# Design review: a nanobody against 3-hydroxybutyrate dehydrogenase

Target, 3-hydroxybutyrate dehydrogenase: MVKDKVVFVTGAASGIGKQIAESFLKNGAKVMFSDINQEALNNTITELQKKGYDCMSVKCDVTKEEEINHAIDKTVEKYGRLDILINNAGLQHVSMIEDFPTDKFEFMIKIMLTAPFIATKKAFPIMKKQGFGRIINMASINGVIGFAGKAAYNSAKHGLIGLTKVAALEAADSGITVNALCPGYVDTPLVRGQFNDLSKTRNIPLENVLEEVLYPLVPQKRLLDVQEIADYAMFLASDNAKGITGQACLLDGGYTAQ

Starting nanobody: QVQLVESGGGLVQAGGSLRLSCAASGSISRFNEVGWYRQAPGKQRELVAVIFSGGITYYADSVEGRSTISSDNAKNTVYLQLSSLKPEDTAVYYCNANVEDSPILGRFKDYWGQGTQVTVSS

Predicted structure:
């Protein structure tokens, strides 16, 4: 689906971004990994290049427009084109609104909304000249529904779906699609560790914690596998998804259908 | 429960440098974020710098360009390096850890150290 496509991924040194980028490599794509964490990037790239994958890395602080522009320019310099942009960089802070530091709110907007805008702005001339592009904005179920305590994250992810719609309309006749991928709760070491800690703190079996906390929210009564997220991203990036654009593409185990 | 112990404060001449340390009683790799706040006499506590679990860092404008926050997960310690210190940096510096208690229920706990005094003389 993505063989020989050139991919640029933000937030790619760890977590879901890293696993998505690796899944694209395993399917024959050429991937530029970007992240602010240079050491984690170096470790990741060294391992993958030893396995024969066609990948590189570039340090990128997505709060800096010039660094986003530079990272995309490096991608085009190395691989001759940019086919797929994955805006994945993100972070979380949870606090009630009256206690939420304003500058932290603004910082989160920069990373999860302004940065995708800047990357899209940079990518569009390249993709329009090519007559092909795929932009995947990593949003969340928190881009379509609310969650108490997550004012900055929810605002950024809702705004990102708005940006997705506008960008898709502007690029509709250029062979470019723009979509937001909206995952629910994903099985990661961090999330699994948090459930285990909660089981210990409450002195109850893990299954009882899952029944109390996860199952009321998620009809499928499970965490998503990261590979499900990667598979959906690869489908959205493929030629077979040319009719999907401007969408909030949910993958949530039924969470938002309720 | 998480306990945080700050160290490295003291009296410093303007233009000098300090490294503050925040030692945690638990694994900092499980924290959502660890940060430094400061409070000068008669002022509200203000954010100085934060390192998030993914390695993303934030710096307040007042210290950007002259500060570095970093973590050592093996020692469960977060550091704040301050350079080019100014009298305006005089404050009690507090370590804060934000630990997600229940990610699906949106519950977080903030833990605070007792603070370390930094005094910058002109």
């Amino acid at each position: 689906m993505v063989k020989d496509k050139v991919v640029f991924v933000t937030g790619a040194a760890s977590g879901i971004g890293k696993q998505i980028a690796e899944s694209f490599l395993k399917n024959g794509a050429k991937v530029m990994f970007s992240d602010i964490n240079q050491e984690a990037l170096n470790n990741t790239i060294t391992e993958l290049q030893k396995k024969g994958y066609d990948c590189m890395s570039v340090k990128c602080d997505v709060t800096k427009e010039e660094e986003i522009n530079h990272a995309i320019d490096k991608t085009v310099e190395k691989y001759g084109r940019l086919d797929i942009l994955i805006n994945n960089a993100g972070l979380q802070h949870v606090s009630m609104i009256e206690d939420f530091p304003t500058d932290k709110f603004e910082f989160m907007i920069k990373i999860m909304l302004t940065a995708p805008f800047i990357a899209t702005k940079k990518a569009f001339p390249i993709m329009k000249k090519q007559g092909f592009g795929r932009i995947i904005n990593m949003a969340s179920i928190n881009g379509v529904i609310g969650f108490a305590g997550k004012a900055a994250y929810n605002s950024a992810k809702h705004g990102l779906i708005g940006l997705t719609k506008v960008a898709a309309l502007e690029a509709a006749d250029s062979g470019i699609t723009v979509n937001a991928l909206c995952p629910g709760y994903v099985d990661t070491p961090l999330v699994r560790g948090q459930f285990n800690d909660l089981s210990k703190t409450r002195n109850i079996p893990l299954e009882n914690v899952l029944e109390e906390v996860l199952y009321p929210l998620v009809p499928q009564k499970r965490l998503l596998d990261v590979q499900e997220i990667a598979d959906y991203a690869m489908f959205l990036a493929s030629d077979n998804a040319k009719g999907i654009t401007g969408q909030a593409c949910l993958l949530d185990g039924g969470y938002t259908a309720q | 429960q998480v306990q945080l112990v700050e160290s490295g404060g003291g009296l410093v001449q303007a233009g000098g440098s300090l490294r503050l340390s925040c030692a945690a009683s638990g694994s900092i790799s499980r924290f959502n974020e660890v940060g430094w706040y400061r409070q000068a006499p008669g002022k509200q506590r203000e954010l100085v710098a934060v390192i998030f679990s993914g390695g993303i860092t934030y710096y307040a404008d007042s210290v950007e360009g002259r500060s570095t926050i970093s973590s050592d997960n093996a020692k469960n310690t977060v550091y704040l390096q301050l350079s080019s210190l100014k009298p305006e940096d005089t404050a009690v510096y507090y370590c804060n850890a934000n630990v997600e208690d229940s990610p699906i229920l949106g519950r977080f706990k903030d833990y605070w150290g007792q603070g370390t005094q930094v005094t910058v003389s002109s």

The site on the target includes a loop spanning L91 to V94, a helix carrying D103, K104 and F107, and a hydrophobic patch around Y185, F195 and V213, with D197 nearby. Nothing here was assayed: all structures and binding effects are model predictions.

Numbering is sequential along each chain, and "position" always refers to the binder. Each mutant is compared with the parent sequence, the best design up to that point.

## 1. Positions 30, 52, 104 and 108

The changes are R to E at position 30, F to Y at 52, I to Y at 104 and F to Y at 108. On this prediction, they would weaken binding. In CDR1, a salt bridge to target D197 becomes a pairing of like charges, a plausible cause. The tyrosines largely preserve packing, though binder Y104 loses target L214. The parent stays.

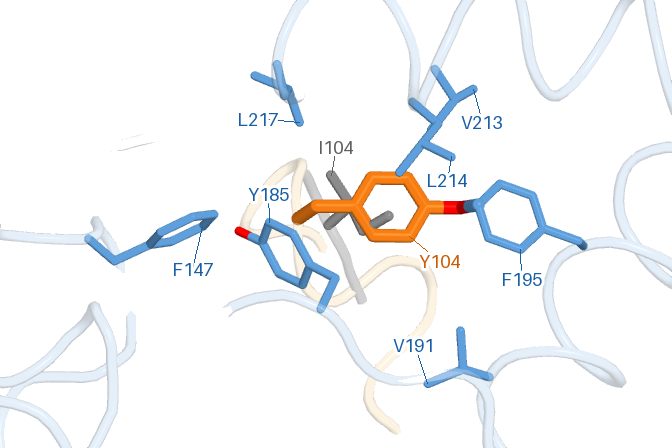
I to Y at position 104 near target Y185, F195 and V213, with the old side chain gray, the new orange and the target blue. Dashes in these pictures mark polar contacts in a single prediction; the text follows the consensus of the predictions, so the two can differ.

## 2. Positions 30, 52 and 101

After R to A at position 30, F to L at 52 and D to P at 101, the binder is predicted to bind far more loosely. No reliable pose emerges. The salt-bridging arginine and the ring against target L91 and F107 are both gone, and proline may constrain CDR3. The parent stays.

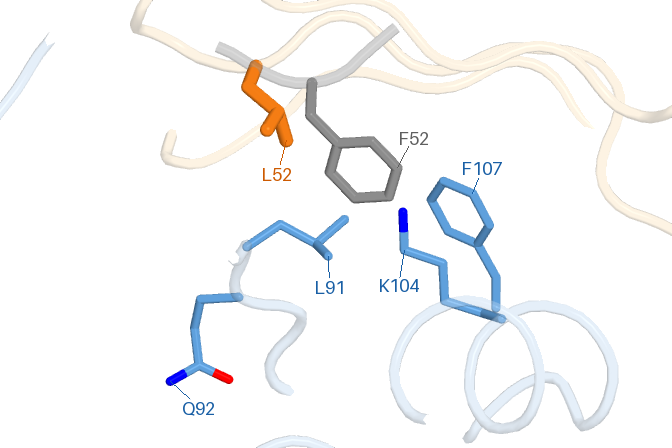
F to L at position 52 near target L91 and F107.

## 3. Positions 30, 33, 106 and 108

Note on R to I at position 30, E to Y at 33, G to L at 106 and F to Y at 108: predicted binding drops sharply. The model cannot place this mutant confidently, perhaps because it lacks the charges that paired with target D197 and K104. It is discarded.

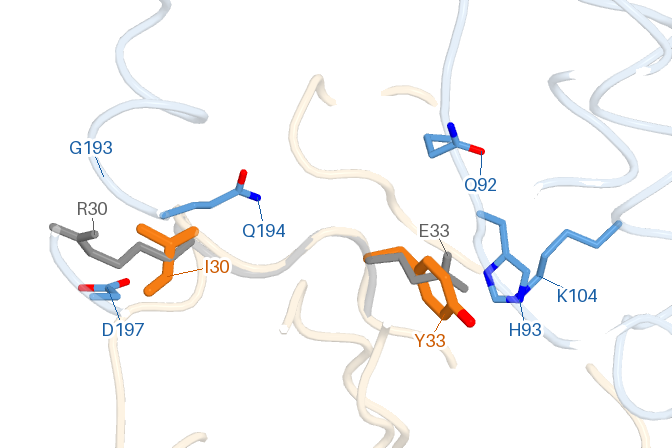
E to Y at position 33 and R to I at 30, overlaid on the parent's pose near target H93, K104 and D197.

## 4. Position 56

On this prediction, I to M at position 56 would leave binding about the same. This CDR2 side chain keeps target L91 and I111 and trades F107 for I36, apparently an even hydrophobic exchange. The parent keeps isoleucine.

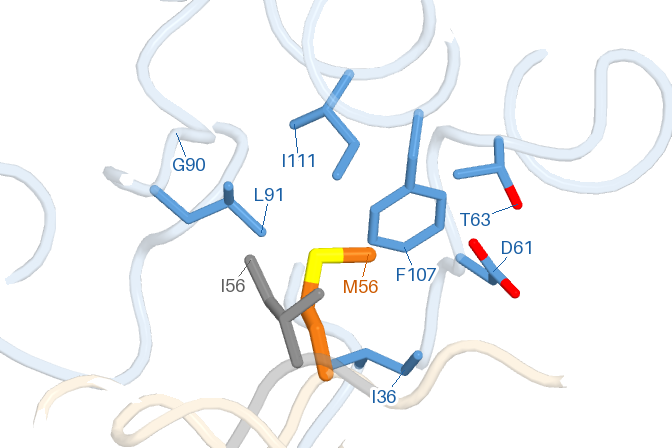
I to M at position 56 near target I36, L91, F107 and I111.

## 5. Position 107

After R to T at position 107, the binder is predicted to bind tighter. Neither side chain touches the target consistently. Elsewhere, binder R30 gains packing on target L190, while binder P103 loses it on Q194. These contacts do not explain the improvement, but this mutant becomes the parent.

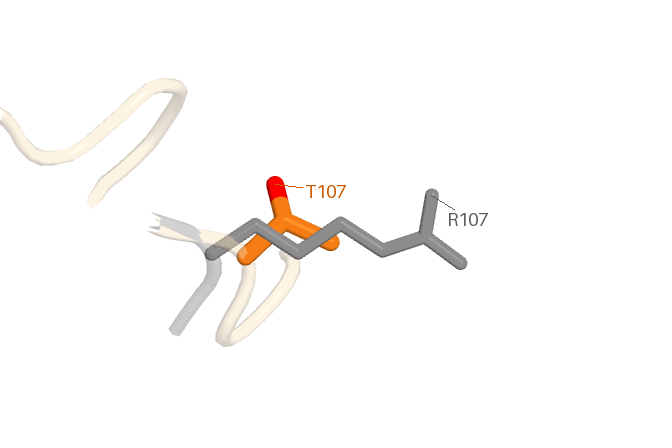
R to T at position 107, with no target residue close enough to draw.

## 6. Position 52

Note on F to I at position 52: predicted binding falls steeply. This single change leaves no dependable pose. Target L91 and F107 seem to need a flat aromatic partner, which a branched aliphatic chain cannot replace. The parent stays.

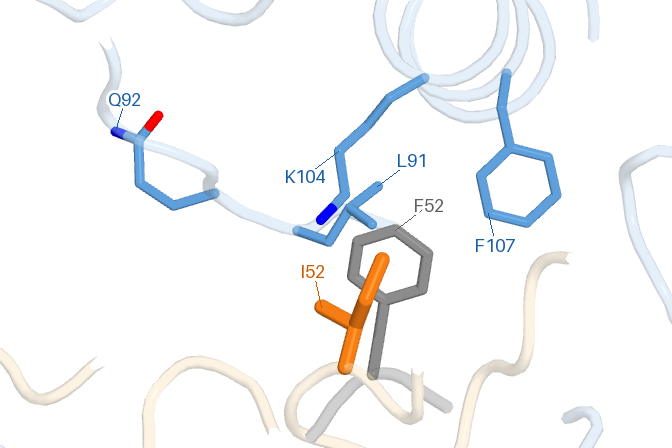
F to I at position 52 near target L91 and F107.

## 7. Positions 32, 52 and 103

The changes are N to L at position 32, F to Y at 52 and P to V at 103. On this prediction, they would strengthen binding. Leucine extends packing from target Q92 to V94, and tyrosine keeps a ring on L91 and F107. Valine packs on target Y185 and adds a backbone hydrogen bond to Q194, plausibly through the amide hydrogen that proline lacks. None is tested alone, and all pass into the new parent.

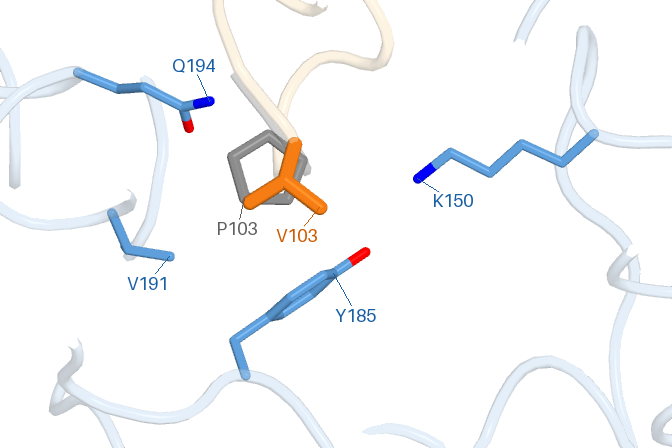
P to V at position 103 near target K150, Y185 and Q194.

## 8. Positions 33, 101, 104 and 106

After E to D at position 33, D to L at 101, I to V at 104 and G to N at 106, the binder is expected to bind tighter. Aspartate retains the hydrogen bond to target H93 and the salt bridge to K104. Valine preserves the hydrophobic patch contacts, while leucine only grazes target Q194. Asparagine adds a hydrogen bond to the target's A148 backbone, and binder V50, L105 and F108 gain packing. The changes share the credit, and this mutant becomes the parent.

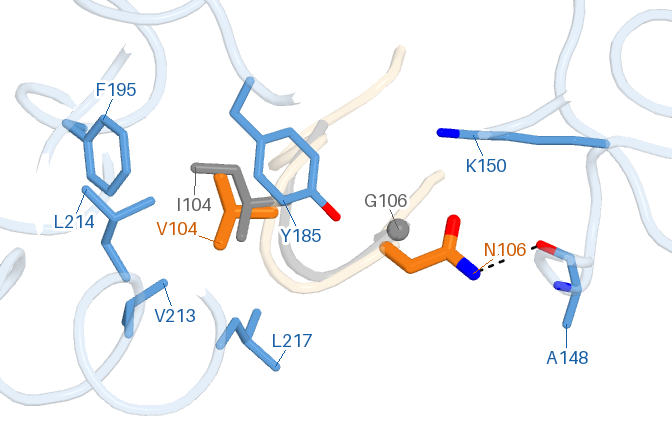
I to V at position 104 and G to N at 106 near target A148, Y185, F195 and V213.

## 9. Position 100

Note on E to Q at position 100: predicted binding stays about level. This CDR3 residue loses its salt bridge to target K150, gains packing on V94 and keeps its backbone hydrogen bond to Q194. The charge appears dispensable, though the parent retains it.

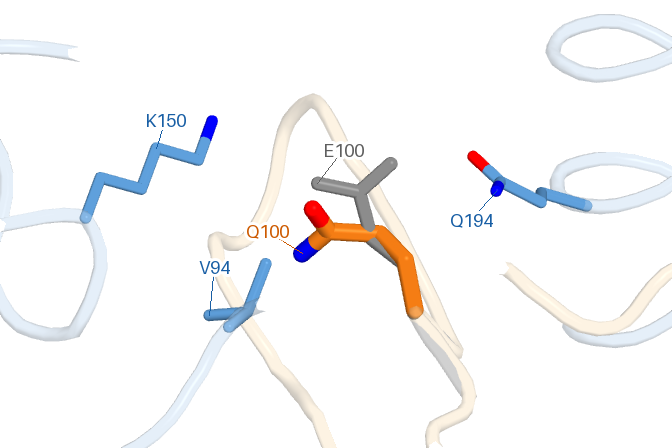
E to Q at position 100 near target V94, K150 and Q194.

## 10. Positions 33, 50 and 103

On this prediction, D to P at position 33, V to L at 50 and V to A at 103 would make binding much weaker. Proline loses the polar links to target H93 and K104, and alanine no longer packs on Y185. Leucine still rests against target K104 from CDR2, so the other changes are likelier causes. The parent stays.

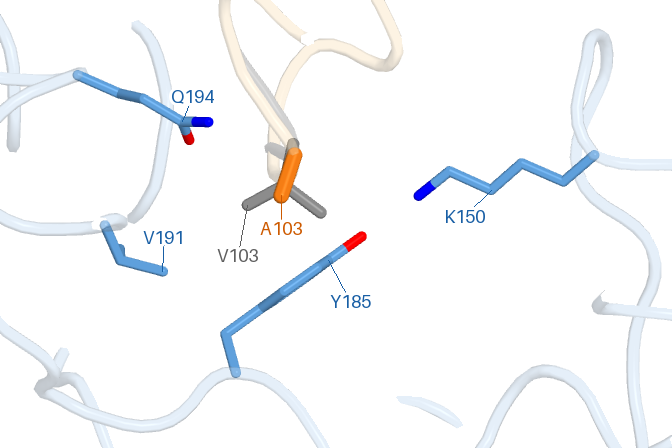
V to A at position 103 near target Y185 and Q194.

## 11. Positions 33, 50, 58 and 108

After D to P at position 33, V to T at 50, Y to G at 58 and F to V at 108, the binder is expected to bind far more loosely. Threonine keeps its packing on target K104, but proline again loses the polar links. Glycine gives up target D103 and scarcely reaches F107, while valine retains only V94 of a surface that included S95, M96 and G149. These losses probably add up, and the parent stays.

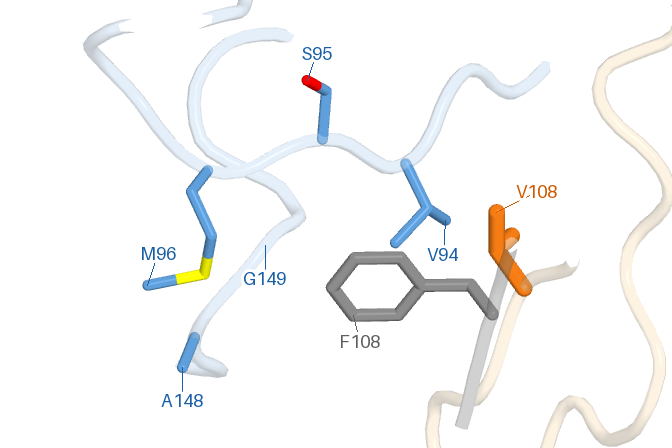
F to V at position 108 near target V94, S95, M96 and G149.

## 12. Positions 33, 100 and 105

Note on D to R at position 33, E to R at 100 and L to H at 105: predicted binding drops sharply. No trustworthy pose is found. The arginines replace acids paired with target K104 and K150, suggesting repulsion, and polar histidine may suit target L198 and V213 poorly. The mutant is discarded.

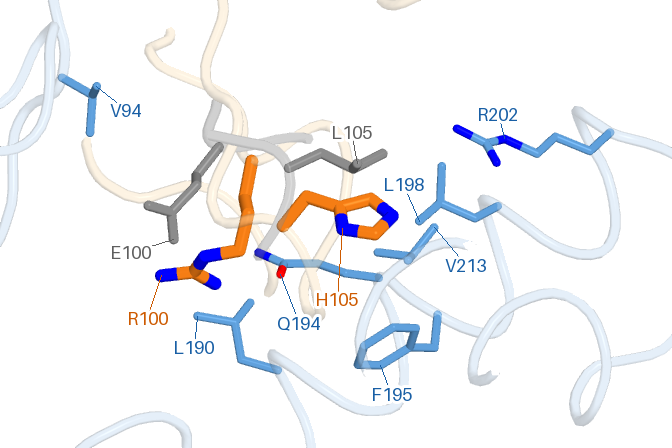
L to H at position 105 and E to R at 100, overlaid on the parent's pose near target V94, L198 and V213.

## 13. Positions 58, 96, 101 and 104

On this prediction, Y to D at position 58, N to D at 96, L to V at 101 and V to S at 104 would weaken binding. Binder D58 still touches target F107 but loses D103. Serine bonds to the target's V213 backbone, probably a poor trade for hydrophobic packing. Positions 96 and 101 remain marginal contacts. The parent stays.

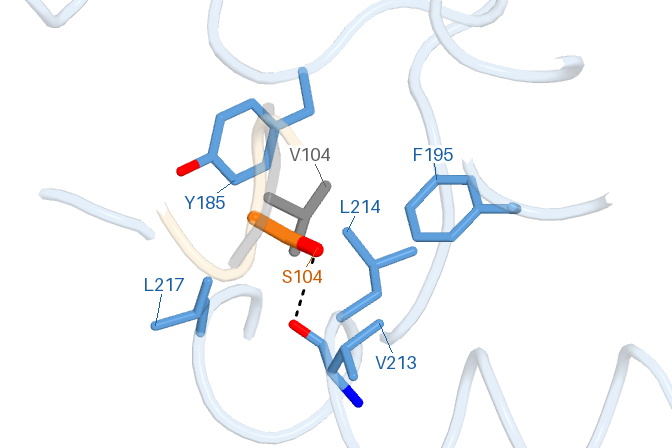
V to S at position 104 near target Y185, F195 and V213.

## 14. Positions 54, 56, 104 and 105

After G to R at position 54, I to F at 56, V to Y at 104 and L to V at 105, the binder is predicted to bind more loosely. Arginine adds hydrogen bonds to target S14 and the G11 backbone, and both rings broaden their packing, while valine loses target L198. The mostly richer contacts do not explain the decline, though crowding is possible. The parent stays.

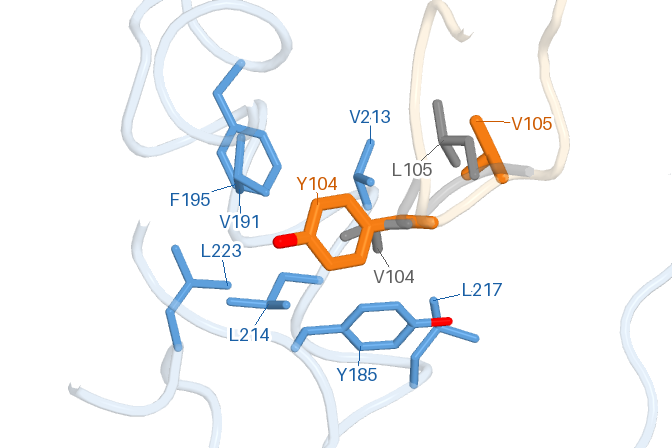
V to Y at position 104 and L to V at 105 near target Y185, F195, V213 and L217.

## The resulting design

Mutant 8, which inherits the changes of mutants 5 and 7, is best overall. It is predicted to bind far better than the start, with a confidently modelled interface.

Final nanobody: QVQLVESGGGLVQAGGSLRLSCAASGSISRFLDVGWYRQAPGKQRELVAVIYSGGITYYADSVEGRSTISSDNAKNTVYLQLSSLKPEDTAVYYCNANVELSVVLNTFKDYWGQGTQVTVSS

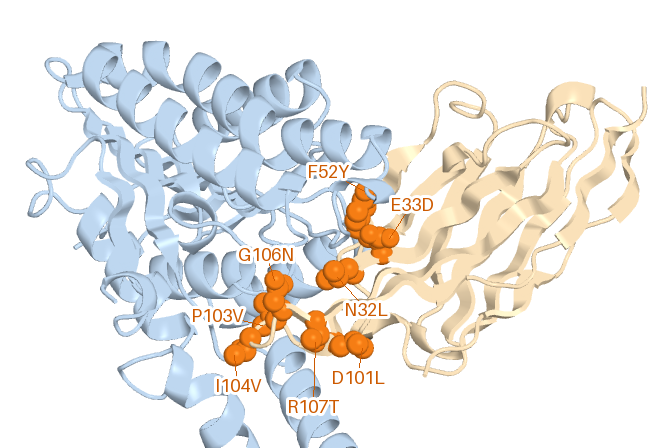
The final complex, with the target pale blue, the binder pale orange and changed side chains as orange spheres.

## What the target wants

In CDR1, the predictions favor arginine at position 30 for target D197, leucine at 32 for V94, and an acid at 33 for H93 and K104. In CDR2, they favor phenylalanine or tyrosine at 52 and isoleucine or methionine at 56 against target L91, plus tyrosine at 58 for D103 and F107.

In CDR3, they favor aliphatic residues at 103 to 105 for the hydrophobic patch, asparagine at 106 for the target's A148 backbone, threonine over arginine at 107, and phenylalanine at 108 against target V94. Position 100 accepts glutamate or glutamine.

They argue against removing the charges at 30 and 33, losing the ring at 52, or putting tyrosine or serine at 104. Among these warnings, only the one for position 52 rests on an isolated change.